Mutations in a minibinder against a Burkholderiales putative acetyltransferase

The target is a putative acetyltransferase from Burkholderiales.

Target sequence: MKETEFSVAPIRAEHAVQFHQVLDAIARERIYLGQTEARSPAWVSEFVATNIKHDYAQLVALHGEQMIGWCDILPHPLPGFGHGGTLGMGVIKSWRGQGVGQALLAATIESALSRGITRVELEVYAGNAAAIGLYRKHGFVVEGVKRKARILDGRHDDVIMMALLVGMDC

Starting binder sequence: MTGSELLDFLRSQGVKIEIIIDSDRLIVAKFDKDGNKYTLVVDKVTDEIDMIDLKFNGKYRRVTAEQLLQ

Predicted structure:
């Protein structure tokens, strides 16, 4: 019964170890993330601490105490771009297709909007039909394609650039 | 209960609904009701409620329409 229950919450410093483990597990699938392994545990811990300090929209999905996914929208640092942020997200394999991505995405977009983000950008591999479908469902629009941008394990993949505008003309 | 019915009912009770996303497929809305903050996702094609989350202390917890309306 509780196998499918989860909540979404802001990342906390104590989540850094699990966040590293989740990032590393998904990266090592060599399909979804640009990285093929996570950065060091220390690097990830500092990344988490810095983002908490800046109060960025950085959320995790939890089944009990187990982290099963994340989503963040990190603002652009350059002048004139601060209304925009870049989305990164992932869900561990055993929890895919169960609504975790939708819950993370909706909550993280709401959180980012409350912090002044009105343009959310992402890149996704063309072969990731599930993620593209999720993004399109939420109103993300393709803005470009980086053709054959990745070659890994003998597999070419295009990178699709998508963006969502929120809070401006809604 | 459908998404349209829930939205109509909330409006009839004076609840101010802020639309965050209105895509071809989804409405994502937020509102305050009885001191609680909620996010609602409605599928516009099926008119189904995909989710309702109660935001409490920064956490988003899934609730049913029945729980929301009690």
């Amino acid at each position: 019964m509780k196998e499918t229950e989860f909540s979404v919450a802001p990342i906390r410093a104590e989540h850094a170890v699990q966040f590293h483990q989740v990032l590393d597990a998904i990266a090592r699938e060599r399909i979804y993330l640009g990285q093929t392994e996570a950065r060091s545990p220390a690097w990830v811990s500092e990344f988490v601490a810095t983002n908490i300090k800046h109060d960025y929209a950085q959320l995790v999905a939890l089944h009990g105490e187990q982290m099963i996914g994340w989503c963040d929208i990190l603002p652009h640092p350059l002048p004139g771009f601060g209304h925009g942020g870049t989305l990164g997200m992932g869900v561990i394999k055993s929890w895919r297709g169960q609504g975790v991505g939708q819950a993370l995405l909706a909550a993280t977009i709401e959180s980012a909007l409350s912090r002044g983000i009105t343009r959310v950008e992402l890149e996704v591999y063309a072969g990731n039909a599930a993620a593209i479908g999720l993004y399109r469902k939420h109103g993300f629009v393709v803005e470009g394609v980086k053709r054959k941008a990745r070659i890994l394990d003998g597999r070419h993949d295009d990178v699709i650039m998508m963006a969502l505008l929120v809070g401006m003309d809604c | 209960m459908t998404g349209s019915e829930l939205l109509d009912f909330l409006r009839s009770q004076g609840v101010k609904i802020e639309i965050i996303i209105d895509s071809d497929r989804l409405i994502v809305a937020k509102f305050d009701k009885d001191g609680n903050k909620y996010t609602l996702v409605v599928d516009k094609v099926t008119d189904e409620i995909d989710m309702i989350d109660l935001k409490f202390n920064g956490k988003y917890r899934r609730v049913t329409a029945e729980q929301l309306l009690q």

All structures and binding changes described here are computed predictions, not laboratory measurements.

What does K59V, in the binder's fifth strand, do to the starting design?

Result: Predicted affinity rises sharply, and this mutant becomes the baseline. Both lysine and valine rest against target Ala9. Elsewhere, binder Thr39 gains a hydrogen bond to target Glu110 and binder Arg61 meets target Ser7, while binder Tyr60 loses a hydrogen bond to the target's Ala107 backbone. Valine favors strands, so it may steady the segment that pairs with the backbone of target Val8.

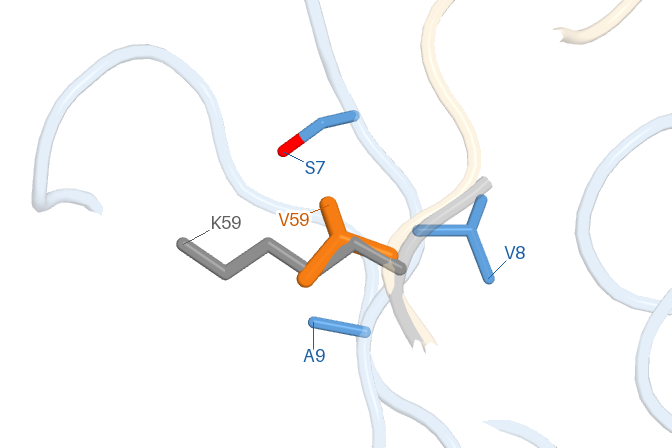
K59V beside target Ser7, Val8 and Ala9, with the old side chain gray, the new one orange and target residues blue. These views use one predicted model apiece and draw its polar contacts as dashes; the text follows the consensus of the predictions, so the two can differ.

What happens with V41L, in the third strand?

Result: The mutant is predicted to bind far more tightly, and V41L is carried forward. Valine only grazes target Gln102 and Ala106, whereas the longer leucine settles against both, probably filling a gap beside this helix. Binder Asp50 gains a hydrogen bond and packing with target Gln102, and binder Asp43 forms a salt bridge with target Lys137.

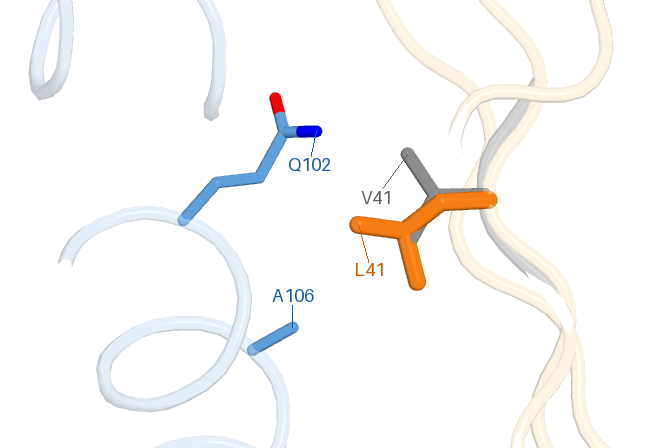
V41L with target Gln102 and Ala106.

How does G58L, in the loop before the fifth strand, fare?

Result: It is predicted to be strongly deleterious, so glycine stays. Glycine lightly brushes target Val8, Ala9 and Pro10. With leucine the binder shifts, and the new side chain only skims target Phe6 and Ser7. Binder Asn57 now pairs with the target's Val8 backbone, and binder Asp50 loses target Gln102. The loop may need glycine's small size or backbone freedom.

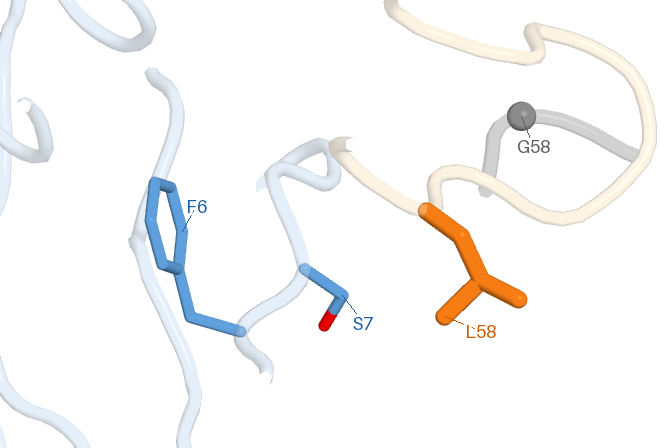
G58L near target Phe6 and Ser7, with the old binder laid onto the new pose.

What comes of L41I, which moves the side chain's branch point?

Result: Predicted affinity falls, and leucine is retained. Isoleucine still meets target Gln102 but loses Ala106, and the contacts that binder Asp43 and Asp50 gained with leucine disappear. Both valine and isoleucine branch close to the backbone, which suggests that this site prefers bulk farther out.

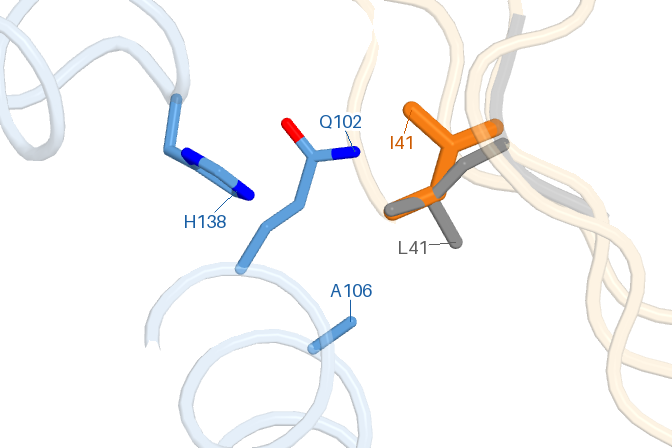
L41I with target Gln102, Ala106 and His138.

What if T39S removes a methyl group from the third strand?

Result: The mutation is predicted to be neutral, and the baseline stands. Threonine's hydrogen bond to target Glu110 gives way to a glancing contact, and binder Ile20, Ile21 and Tyr60 each lose some packing. That hydrogen bond appears dispensable here.

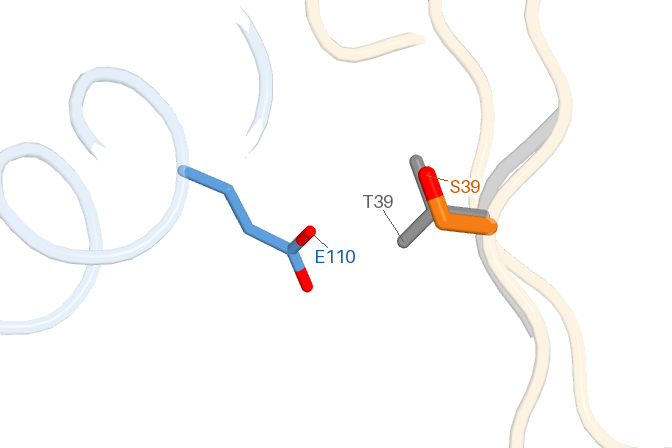
T39S beside target Glu110.

How does the binder respond to V59A?

Result: It is predicted to bind much more weakly, so valine remains. Valine's packing against target Ala9 dwindles to faint contact with Val8 and Ala9, and binder Ile20 and Ile21 lose target Glu110 and Leu164, respectively. Alanine probably offers too little surface and less support for the strand.

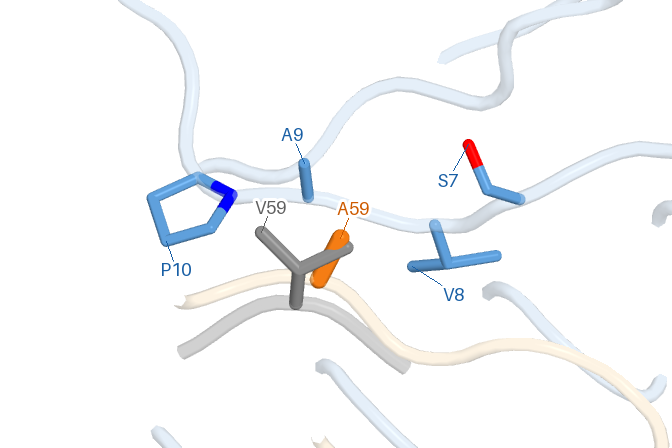
V59A with target Ser7, Val8, Ala9 and Pro10.

What is the effect of M51E, in the fourth strand?

Result: It is expected to reduce affinity and is dropped. Methionine lies against target Gln102 and Ala103, while glutamate keeps only Ala103. The neighboring binder Asp50 also loses its hold on Gln102. A charged group, costly to remove from water, may be a poor match for this uncharged patch.

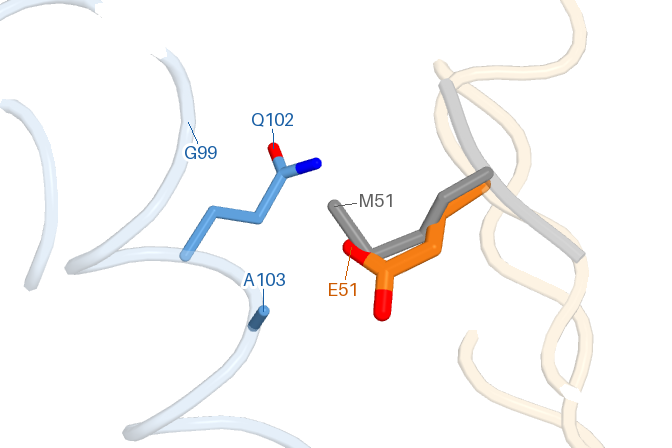
M51E with target Gly99, Gln102 and Ala103.

What follows from Y60Q, in the fifth strand?

Result: The mutant is predicted to bind more weakly, and tyrosine stays. The backbone hydrogen bond with target Val8 survives, but glutamine lacks the ring's packing against target Ala107 and Glu110, as well as its hydrogen bond to Glu110. Binder Thr39 also loses its bond to Glu110, although binder Lys30 gains a salt bridge there. The lost packing is a plausible cause.

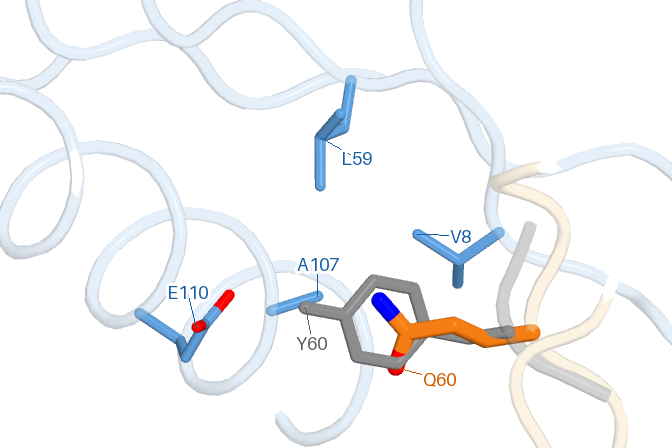
Y60Q with target Val8, Leu59, Ala107 and Glu110.

What about L26Y, in the second strand?

Result: Predicted affinity falls steeply, and the mutation is set aside. Leucine sits against target Lys137 and His138. The mutant cannot be placed reliably on the target, so its contacts are unknown. One possibility is that the larger, rigid ring does not fit.

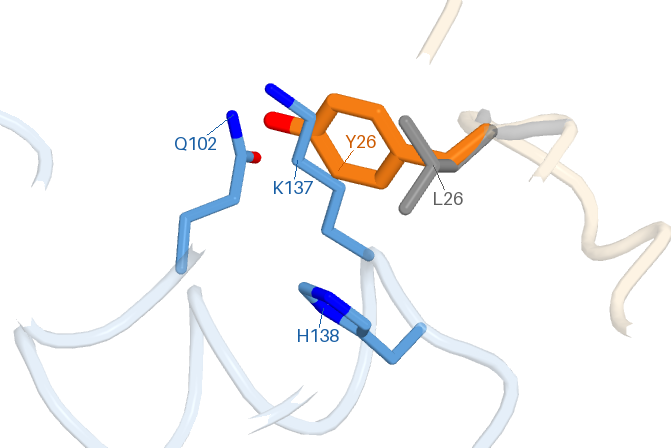
L26Y laid onto the earlier design's pose, with target Gln102, Lys137 and His138.

How does the aromatic ring of V59F compare with valine?

Result: It is expected to reduce affinity greatly, leaving the baseline as it is. Phenylalanine still contacts target Ala9, but binder Tyr60 loses its hydrogen bond to target Glu110, and binder Ile21 and Met51 lose target Leu164 and Gln102, respectively. Since lysine reaches Ala9 too, that contact alone cannot explain the preference for valine, whose compact, branched shape may matter more.

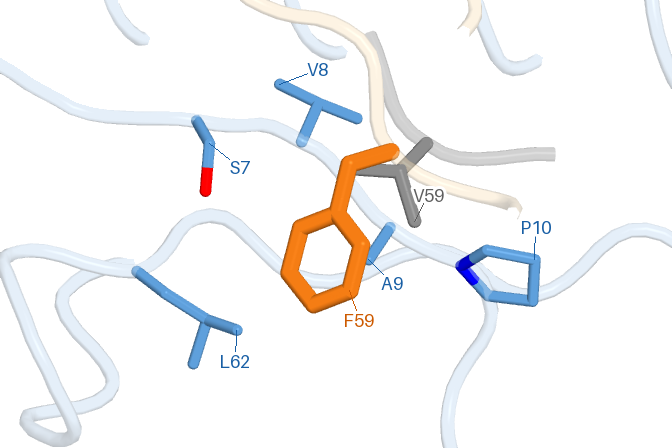
V59F with target Ser7, Val8, Ala9, Pro10 and Leu62.

What does D53L do in the fourth strand?

Result: It is predicted to be beneficial and joins K59V/V41L in the baseline. Aspartate has no consistent target contact, whereas leucine rests on target Ala103. Binder Met51 trades target Gln102 for Gly99, binder Tyr60 reaches target Leu59, and binder Arg62 hydrogen-bonds to the target's Thr4 backbone. Covering the alanine's methyl group with a nonpolar side chain probably helps.

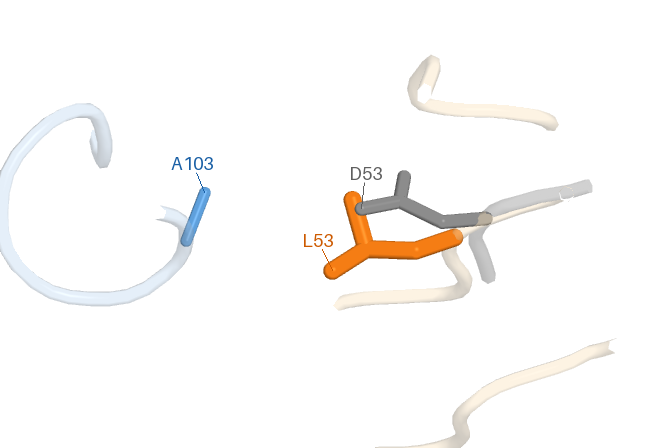
D53L beside target Ala103.

What happens when Y60R introduces a positive charge?

Result: Predicted affinity is about the same, and tyrosine is kept. Arginine preserves the backbone bond to target Val8 and the packing against Ala107, and replaces the hydrogen bond to Glu110 with a salt bridge. This may offset its lost packing against target Val8 and Leu59.

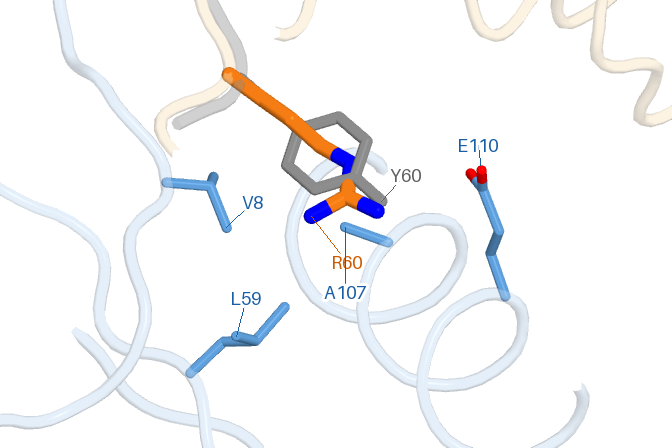
Y60R with target Val8, Leu59, Ala107 and Glu110.

And the larger ring of Y60W?

Result: It is predicted to be neutral and is not adopted. Tryptophan keeps the backbone pairing and lies against target Val8, Leu59 and Ala107, but gives up both packing and hydrogen bonding with Glu110. The tyrosine hydroxyl therefore seems optional.

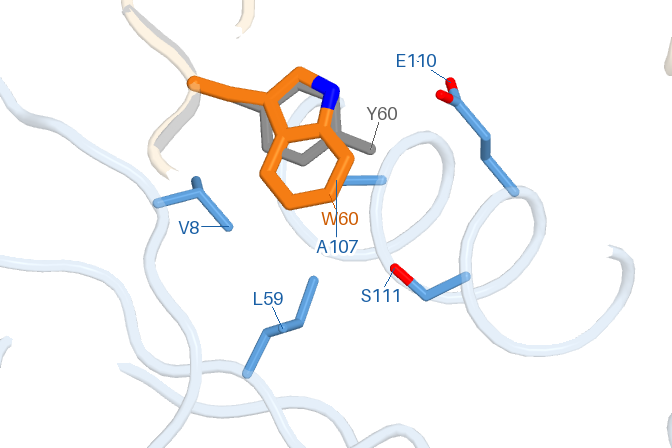
Y60W with target Val8, Leu59, Ala107, Glu110 and Ser111.

What if Y60L makes this side chain aliphatic?

Result: The mutant is predicted to bind about as tightly as the baseline, which is retained. Leucine keeps only the backbone bond and packing with target Val8. Elsewhere, binder Ile20 meets target Leu113, and binder Lys30 and Arg61 form salt bridges with target Glu110 and Glu5, respectively, perhaps compensating. Unlike glutamine, each tolerated replacement retains some packing, though glutamine is judged against an earlier baseline.

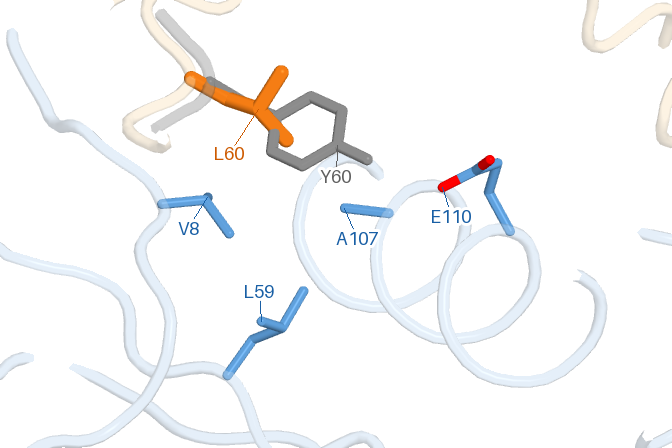
Y60L with target Val8, Leu59, Ala107 and Glu110.

How does D50E, a longer acid in the fourth strand, fare?

Result: Predicted affinity hardly moves, so aspartate stays. Either residue hydrogen-bonds to target Gln102 and forms a salt bridge with target Lys137. These flexible partners can presumably accommodate both lengths.

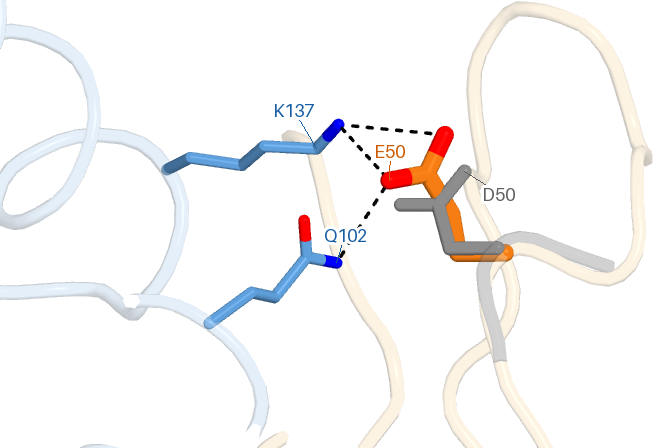
D50E with target Gln102 and Lys137.

What is the effect of K30A, in the second strand?

Result: The mutation is expected to leave affinity much as it is and is not carried forward. Lysine lies against target Glu110, which alanine scarcely reaches. In this baseline the lysine makes no salt bridge, and its packing seems to add little.

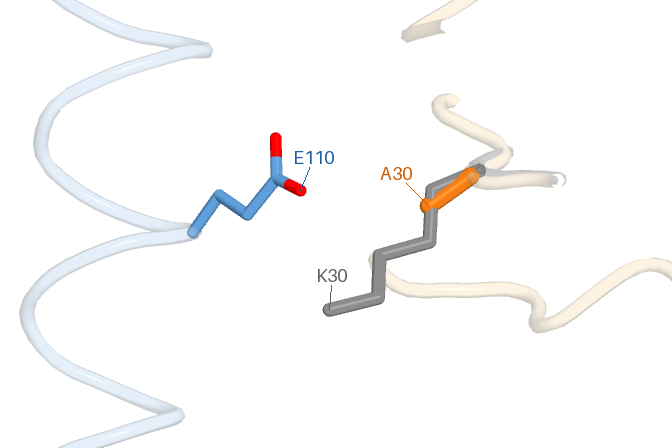
K30A beside target Glu110.

What does R61K do in the fifth strand?

Result: It is predicted to be neutral, and arginine remains. Both long, positive side chains rest against target Ser7, so this contact apparently does not require arginine's guanidinium group.

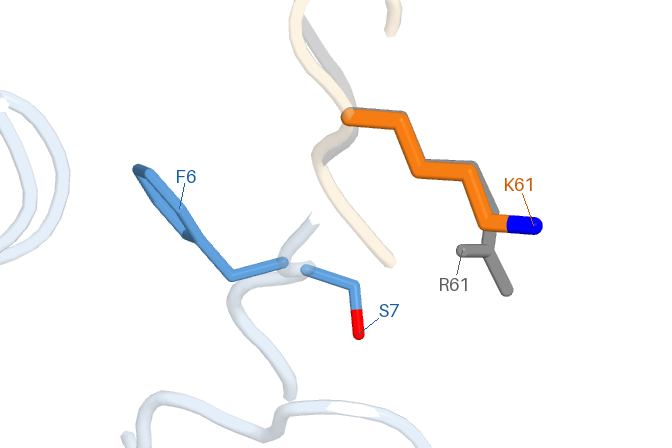
R61K with target Phe6 and Ser7.

What comes of R62K, one position along?

Result: Predicted affinity is essentially unchanged, and the baseline is kept. Lysine still lies against target Phe6 but lacks arginine's hydrogen bonds to the backbone of target Thr4 and Gln98. Those bonds to loops may contribute little because water competes for them.

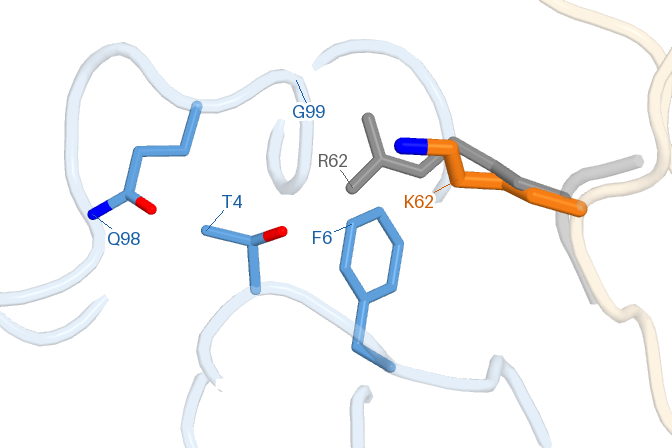
R62K with target Thr4, Phe6, Gln98 and Gly99.

The best design overall is K59V/V41L/D53L. It is predicted to bind far more tightly than the starting binder, and its interface is modelled with confidence.

Final binder sequence: MTGSELLDFLRSQGVKIEIIIDSDRLIVAKFDKDGNKYTLLVDKVTDEIDMILLKFNGVYRRVTAEQLLQ

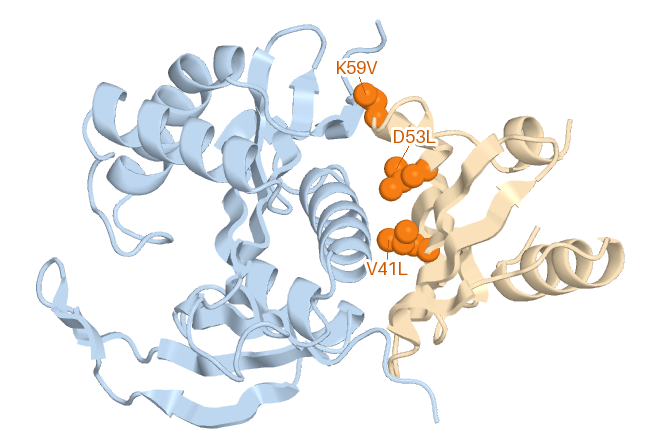
The whole final complex, with the target pale blue, the binder pale orange and the side chains of K59V/V41L/D53L as orange spheres.

What does this target want from a binder? The predictions favor well-fitted nonpolar side chains against its helices: binder Leu41 on target Gln102 and Ala106, binder Met51 and Leu53 on target Ala103, and binder Leu26 on target Lys137 and His138. Along the target's Ser7 to Ala9 strand, they favor valine at binder position 59, followed by a residue that pairs with the Val8 backbone and supplies some packing, as tyrosine, tryptophan, arginine and leucine all do.

The polar contacts look more forgiving, with either acid serving at binder position 50, either arginine or lysine at 61 and 62, and smaller residues tolerated at 30 and 39. The predictions argue against leucine in place of binder Gly58, tyrosine at 26, valine or isoleucine at 41, acids at 51 and 53, glutamine at 60, and lysine, alanine or phenylalanine at 59.